# Side-chain requirements of a nanobody against a Leptospira DUF6968 protein

The surface covered by the starting nanobody was largely helical, with exposed leucine, methionine, alanine and isoleucine side chains bordered by aromatic and charged groups. It belonged to a DUF6968 domain-containing protein from Leptospira, of which the sequence used may represent one domain.

Target sequence: MKQQYKLGTVIAERELSLKVGRKKQTVLIRIGKPKISNDPKMDWYCPFQISKIGLDTIKAAHGIDSIQALLLAMKMIEAILVHFQKSNPGKLTWLNQEYLGFPLPETLETNLRKERVWRKTFKKKSVSAKRTDKK

Starting nanobody: QVQLQESGGGLVQAGGSLRLSCAASGSISDPYLPGWYRQAPGKEREFVAAILLDDITFYADSVKGRFTISRDNAKNTVYLQMNSLKPEDTAVYYCAVRNLLVNDSVYWGQGTQVTVSS

Predicted complex (target, then binder):
């Protein structure tokens, strides 16, 4: 049976940039407060919405408690956005980056990619600061 | 620990159709994300199709309008209907299932050969 979810109280938002031809649009991601599920096999759901990429209906992830439902909502959002990026290379960004800041799959390759990005952005600055300050 | 078994591959003439099946040993609905990938000789494995939340589908540009992914959650099976096949579709097709709960693991099937003759 197909459920119609309501977003309810919005607890988190993110704006992404979508390139459409020569124009840019804002894609708004909204996450609603997790709620008790009516499905006897699932205890909680976390509603979410992703605007403007043909997926404007409200969806939900399910979990055994509110934390798991929220975590799975963020992972599902990431999966949807990454698949959109595969079909639309270079068009969807956050802060001018293709990394969208949602939880990534925990594979060996994914973990190595996270570490390389972290090193380029943060560790390089920290190493320079330590040599200057720590003597 | 989902085990995947693909079937339905084979030899087909250009313009023909095939339907691939991927039977899973366990659930493939939320939080599992099934998809299809393929690898042609001398090329890297590439994305073909994925189905998310039962009704959200994504396709590689090269197969849009010709291929349709679907799933039957009661049978733990994901399908790839391939129509208007071209010689360029010749590849080993792999079923993959991503598990968002446990280390975000991706489980792969053994692959099924699809050969499209001109």

Residues were numbered sequentially along each chain, without an antibody scheme. Of the nanobody's three binding loops, CDR1 initially lay against target Leu72 and Met76, CDR2 covered target Ile80, His83 and Phe84, and CDR3 reached target Gln68, Lys75 and Pro105. All structures and outcomes were computational predictions of the interface, not measurements. Each round modified the best design so far, termed the working design, and was compared with it.

## Round 1. Positions 32, 52, 101 and 102

Mutating Tyr32 to Phe, Leu52 to Ile, Leu101 to Asn and Val102 to Arg was expected to help. Ile52 kept the packing against target Ala79 and Ile80 and added His83, while Asn101 exchanged nonpolar contacts for a hydrogen bond to target Gln68. Positions 32 and 102 had no persistent partner before or after. The gains may have outweighed the loss of two contacts, binder Leu33 with target Met76 and binder Asp55 with target Lys2, although no mutation could be credited individually. All four entered the working design.

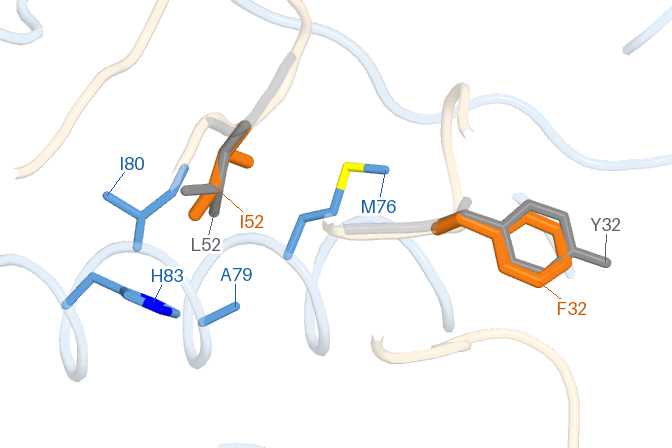
Leu52 to Ile and Tyr32 to Phe near target Met76, Ala79, Ile80 and His83, with old side chains gray, new ones orange and target residues blue. Here and below, any dashes link polar atoms that lie close in one sampled model; the description keeps to bonds found in a majority of the models.

## Round 2. Position 105

Ser105 to Glu was expected to hurt and was not retained. Neither side chain made steady contact with the target, so the contacts offered no explanation.

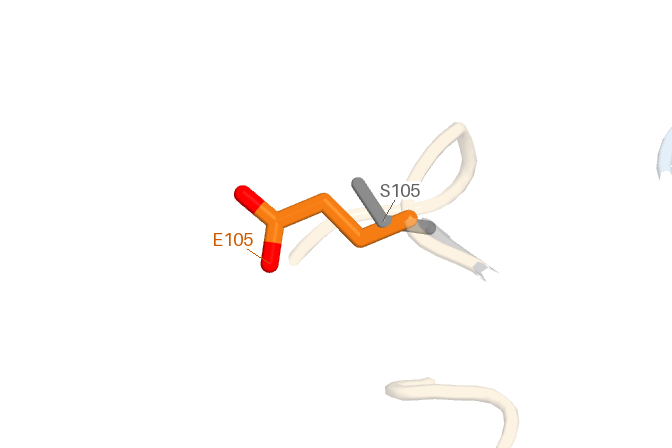
Ser105 to Glu, with the old binder overlaid on the new pose and no target residue near enough to draw.

## Round 3. Positions 30, 31, 56 and 104

Together, Asp30 to Arg, Pro31 to Thr, Ile56 to Val and Asp104 to Pro were expected to hurt considerably. The binder shifted, and Arg30 hydrogen-bonded to target His62. However, Thr31 only grazed target Leu72, where proline had packed, and the shorter Val56 kept target Leu55 but lost Lys59 and Ile80. Pro104 had no stable contact. Reduced nonpolar packing may have been the cost, and the set was discarded.

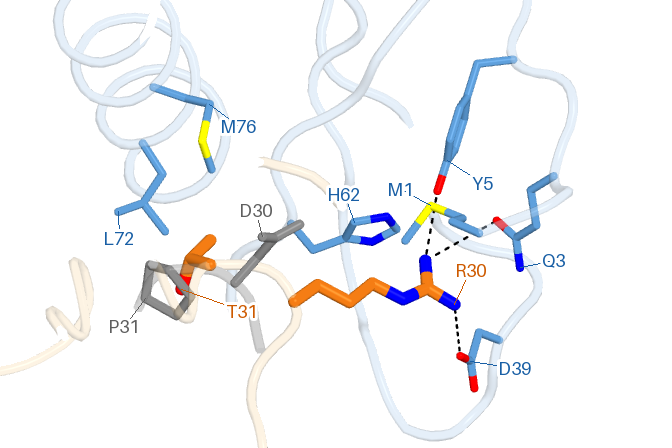
Asp30 to Arg and Pro31 to Thr, with target His62, Leu72 and Met76.

## Round 4. Position 104

The single mutation Asp104 to Tyr was expected to hurt greatly and was dropped. Aspartate had merely brushed target Glu106, whereas tyrosine packed against target Leu104 and Pro105. The pose also moved, suggesting that accommodating the ring compromised the wider fit.

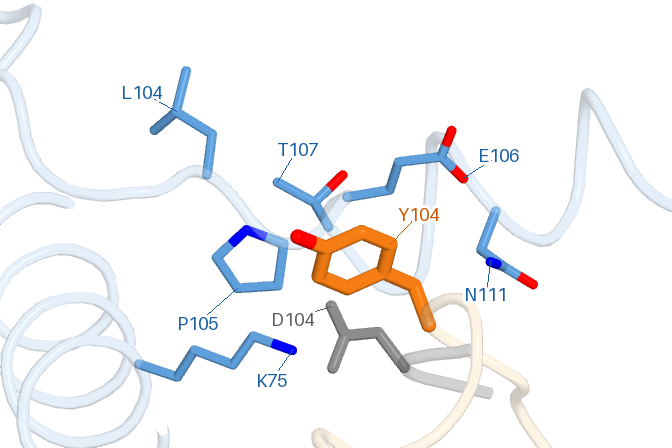
Asp104 to Tyr beside target Leu104, Pro105 and Glu106.

## Round 5. Positions 56, 101 and 104

Changing Ile56 to Tyr, Asn101 to His and Asp104 to Gln was expected to hurt. In an altered pose, Tyr56 retained target Ile80 but traded Leu55 and Lys59 for Ile53 and Gly54. His101 preserved the hydrogen bond to target Gln68, and Gln104 rested on target Pro105. These exchanges revealed no clear cause, and the working design stood.

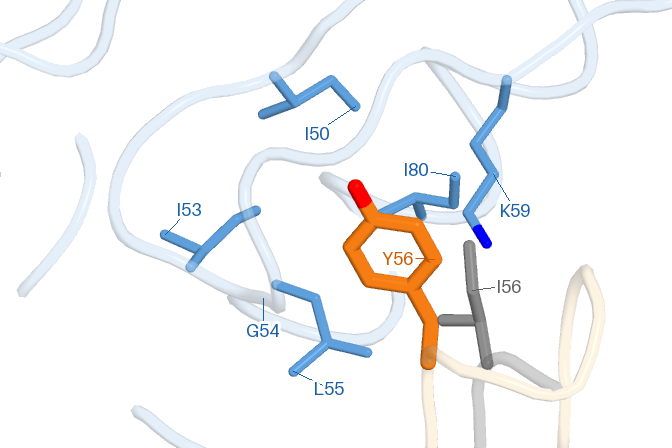
Ile56 to Tyr among target Ile53, Gly54, Leu55, Lys59 and Ile80.

## Round 6. Positions 34, 98 and 105

The combination of Pro34 to Leu, Arg98 to Ile and Ser105 to Glu was expected to help greatly. Arg98 had lain against target Pro105; in the new pose, Ile98 met target Leu108, a suitable partner for a branched hydrocarbon. Binder Phe32 now engaged target Met76, Ala79 and Ile80, although CDR2 gave up some packing.

Neither Leu34 nor Glu105 made steady contact, but replacing a proline can free a loop's backbone. Because Glu105 alone had been unfavorable in round 2, the benefit probably arose from the other mutations or from the combination. All three were carried forward.

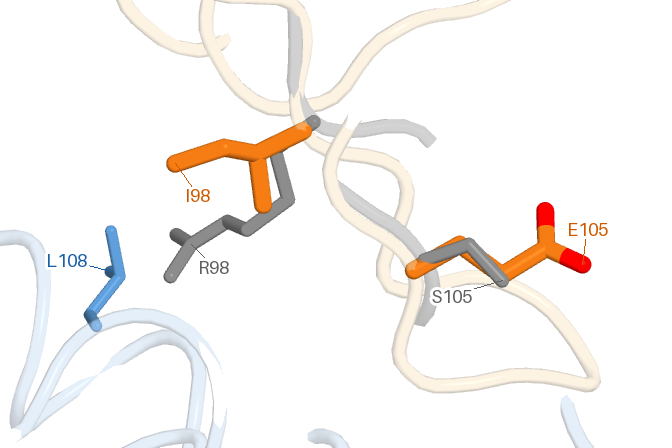
Arg98 to Ile and Ser105 to Glu with target Leu108, the old binder overlaid on the new pose.

## Round 7. Position 106

Val106 to Gly was expected to help. Packing against target Thr107 gave way to a backbone hydrogen bond with the same residue, and binder Trp108 also gained contact with it. Removing the side chain plausibly let the main chain approach more closely. The mutation was kept, although binder Asp104 came near the like-charged target Glu106 and a few contacts disappeared, including that of binder Phe32 with target Ile80.

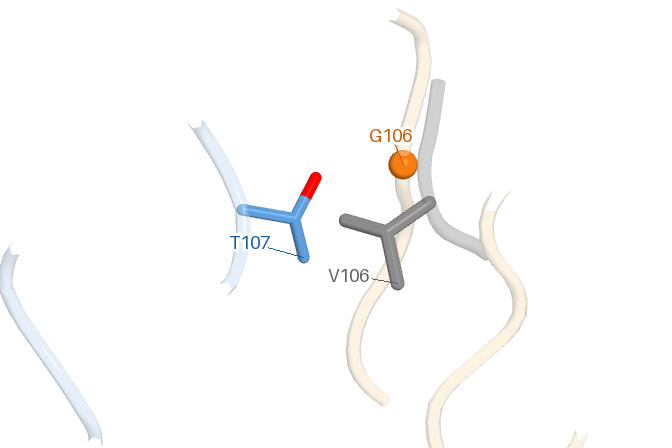
Val106 to Gly beside target Thr107.

## Round 8. Positions 55, 56, 100 and 103

Mutating Asp55 to Ile, Ile56 to Val, Leu100 to Tyr and Asn103 to Val was expected to hurt substantially. Leu100 had occupied a patch formed by target Leu72, Lys75, Met76 and Pro105. Tyr100 instead reached toward target Ala60 and His62, while Val103 took over the patch. Binder Arg102, by now engaged in the working design, lost its salt bridge to target Asp43 and its backbone hydrogen bond to target His62. Extra packing at binder positions 55 and 56 apparently could not offset this CDR3 rearrangement, and the variant was set aside.

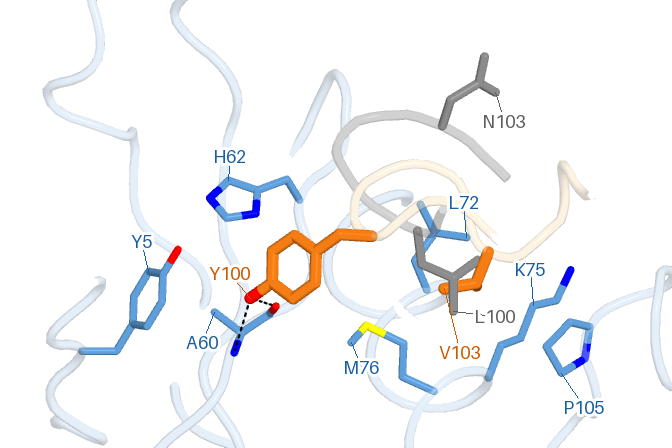
Leu100 to Tyr and Asn103 to Val near target Ala60, His62, Leu72 and Met76, the old binder overlaid on the new pose.

## Round 9. Positions 31, 98, 102 and 106

Jointly, Pro31 to Gly, Ile98 to Arg, Arg102 to Val and Gly106 to Val were expected to hurt severely. The pose shifted, and Arg98 formed a salt bridge with target Glu78 but left Thr107 and Leu108. Val102 contacted target Gln68 and Lys75 without replacing arginine's bonds to target Asp43 and His62. Val106 lost the hydrogen bond to target Thr107, and position 31 remained out of contact. Dismantling several CDR3 interactions at once was the likely cause, and none of the mutations was kept.

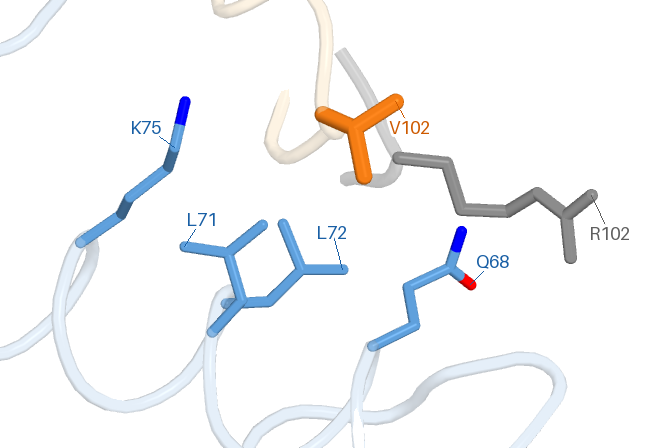
Arg102 to Val near target Gln68, Leu72 and Lys75, the old binder overlaid on the new pose.

## Round 10. Positions 53, 55, 58 and 106

Leu53 to Asp, Asp55 to Glu, Phe58 to Tyr and Gly106 to Lys were expected to hurt considerably and were not adopted. Glu55 gained a salt bridge to target Lys59, on which Leu53 had previously packed, and Tyr58 hydrogen-bonded to the backbone of target Ile53 but lost Ile80. With the binder displaced, Lys106 lacked the bond to target Thr107, and binder Tyr37 and Ile98 both left target Leu108. The new polar bonds seemed poor compensation for this hydrophobic packing.

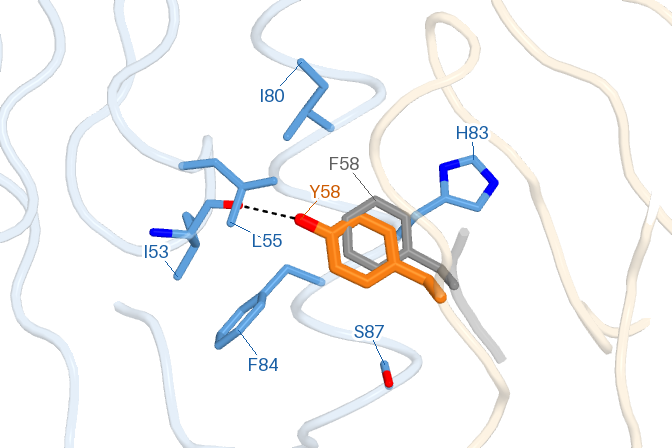
Phe58 to Tyr with target Ile53, Ile80, His83, Phe84 and Ser87.

## Round 11. Positions 58, 101 and 105

Changing Phe58 to Pro, Asn101 to Asp and Glu105 to Pro was expected to hurt greatly, and the working design was retained. The variant could not be placed reliably on the target, leaving its contacts unknown. Removing the ring that had covered target Ile80, His83 and Phe84 may have contributed, as may the backbone constraints of two prolines.

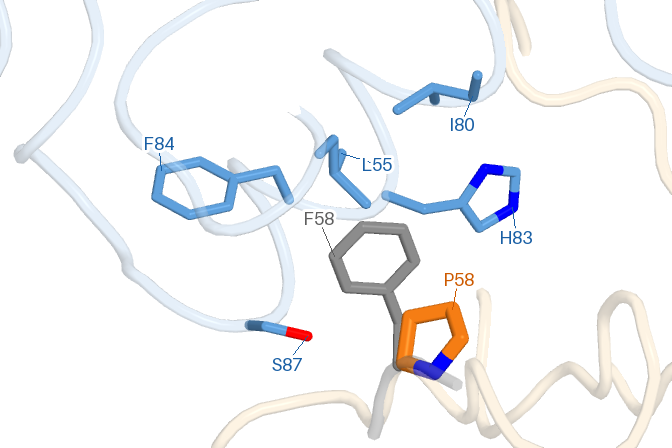
Phe58 to Pro, superimposed on the earlier design's pose near target Ile80, His83 and Phe84.

## Round 12. Positions 52, 53 and 106

In combination, Ile52 to Leu, Leu53 to Gln and Gly106 to Gln were expected to hurt substantially and were discarded. No trustworthy arrangement of the complex emerged. The replaced residues had contacted target Ile80, His83, Lys59 and Thr107, but which interaction mattered could not be determined.

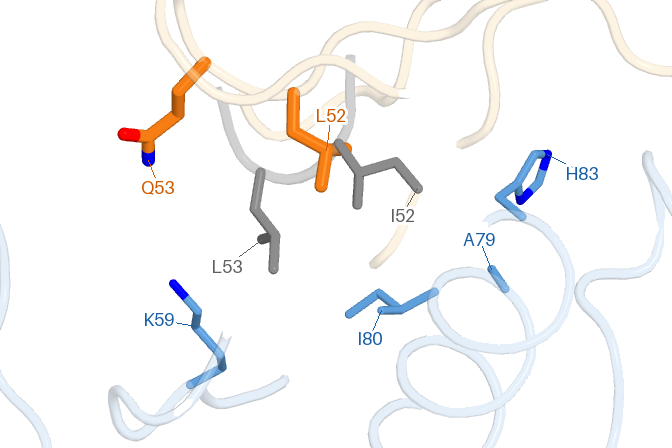
Leu53 to Gln and Ile52 to Leu, superimposed on the earlier design's pose near target Lys59, Ile80 and His83.

## Round 13. Position 53

Leu53 to Met was expected to make little difference. Methionine preserved the packing against target Lys59 and also reached Met76, suggesting that a similar nonpolar side chain was tolerated without clear advantage. Leucine stayed in the working design.

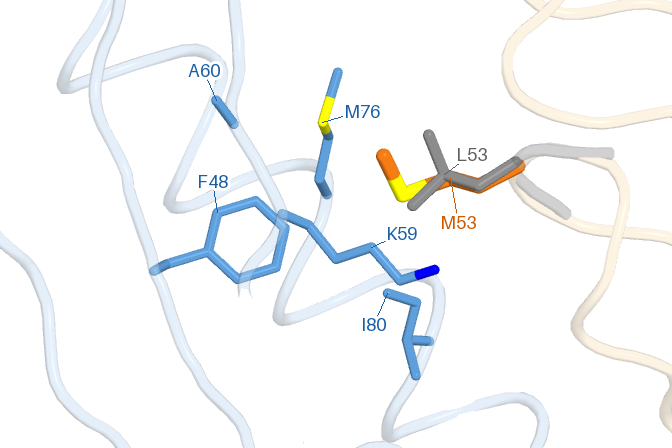
Leu53 to Met beside target Lys59 and Met76.

## Round 14. Position 32

On its own, reverting Phe32 to Tyr was expected to hurt severely. Phenylalanine had packed against target Met76 and Ala79, whereas tyrosine held no steady contact, and binder Arg102 also lost target Ile64. The added hydroxyl was probably costly to bury against this nonpolar surface. Phenylalanine was retained.

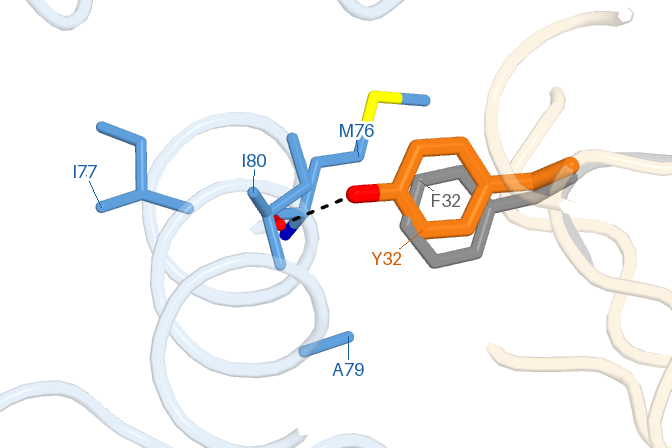
Phe32 to Tyr with target Met76, Ile77, Ala79 and Ile80.

## Round 15. Positions 32, 103 and 104

Combining Phe32 to Tyr with Asn103 to Ser and Asp104 to Ser was expected to hurt greatly. Tyr32 touched target Met76 but not Ala79, and Ser103 lost marginal contacts with target Gln68 and Leu72. Ser104 kept the hydrogen bond to the backbone of target Glu106 and removed the like-charge pairing, but forfeited a salt bridge to target Lys75. Given round 14, tyrosine could have explained much of the decline, leaving the serines' effect uncertain. The set was not kept.

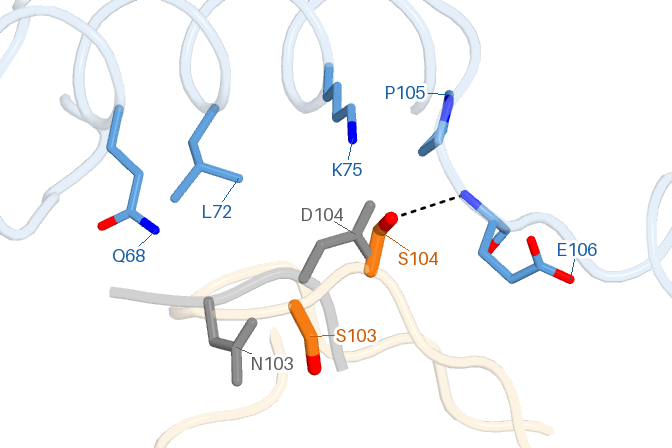
Asp104 to Ser and Asn103 to Ser near target Gln68, Lys75, Pro105 and Glu106.

## Round 16. Positions 52, 102 and 106

Ile52 to Tyr, Arg102 to Lys and Gly106 to Tyr were together expected to hurt considerably and were rejected. The predicted complex was too uncertain for contacts to be assigned. The two rings may have crowded the interface, and lysine, despite its charge, may not have reproduced arginine's fit near target Asp43.

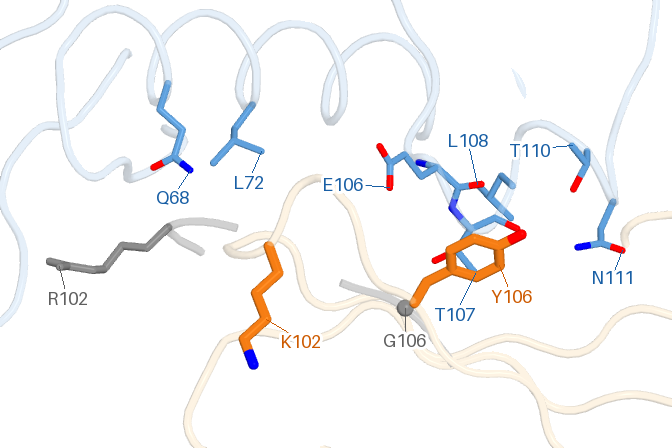
Arg102 to Lys and Gly106 to Tyr, superimposed on the earlier design's pose near target Gln68, Leu72 and Thr107.

## The final design and the target's preferences

The best design was that of round 7, which combined the mutations of rounds 1, 6 and 7. It was predicted to be far better than the starting nanobody, and its interface was modelled with confidence.

Final nanobody: QVQLQESGGGLVQAGGSLRLSCAASGSISDPFLLGWYRQAPGKEREFVAAIILDDITFYADSVKGRFTISRDNAKNTVYLQMNSLKPEDTAVYYCAVINLNRNDEGYWGQGTQVTVSS

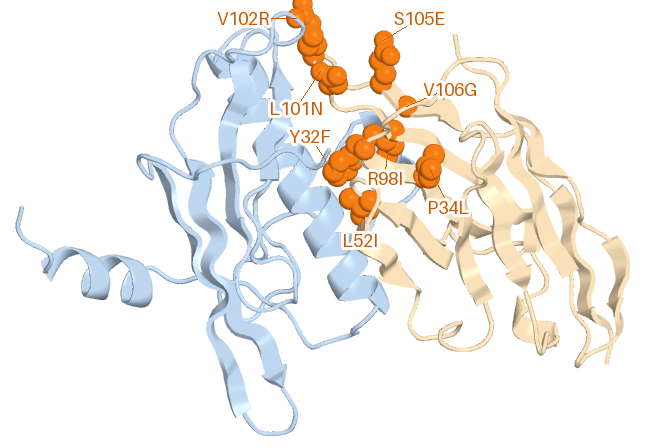
The final complex, with the target pale blue, the binder pale orange and side chains that differ from the start shown as orange spheres.

The predictions favored nonpolar side chains over the target's helical surface. The clearest case was binder Phe32 against target Met76 and Ala79. Binder Ile52 and Phe58 covered target Ile80 and His83, binder Leu100 lay on target Leu72 and Met76, and binder Ile98 and the framework residue Tyr37 met target Leu108. Binder position 53 accepted either leucine or methionine.

Around this core, the favored design placed binder Arg102 against target Asp43, binder Asp104 against target Lys75, and the backbone of binder Gly106 against target Thr107. Single mutations supported the choices at binder positions 32, 104 and 106, whereas those at 52, 58, 98, 100 and 102 rested on contacts and grouped mutations.

The predictions disfavored tyrosine at binder position 32 and, in the earlier pose, at 104, as well as every variant that replaced Gly106. Added salt bridges or hydrogen bonds did not rescue variants that gave up target Leu108. Overall, they favored preserving the hydrophobic fit and the close approach of CDR3 over collecting new contacts at the edge.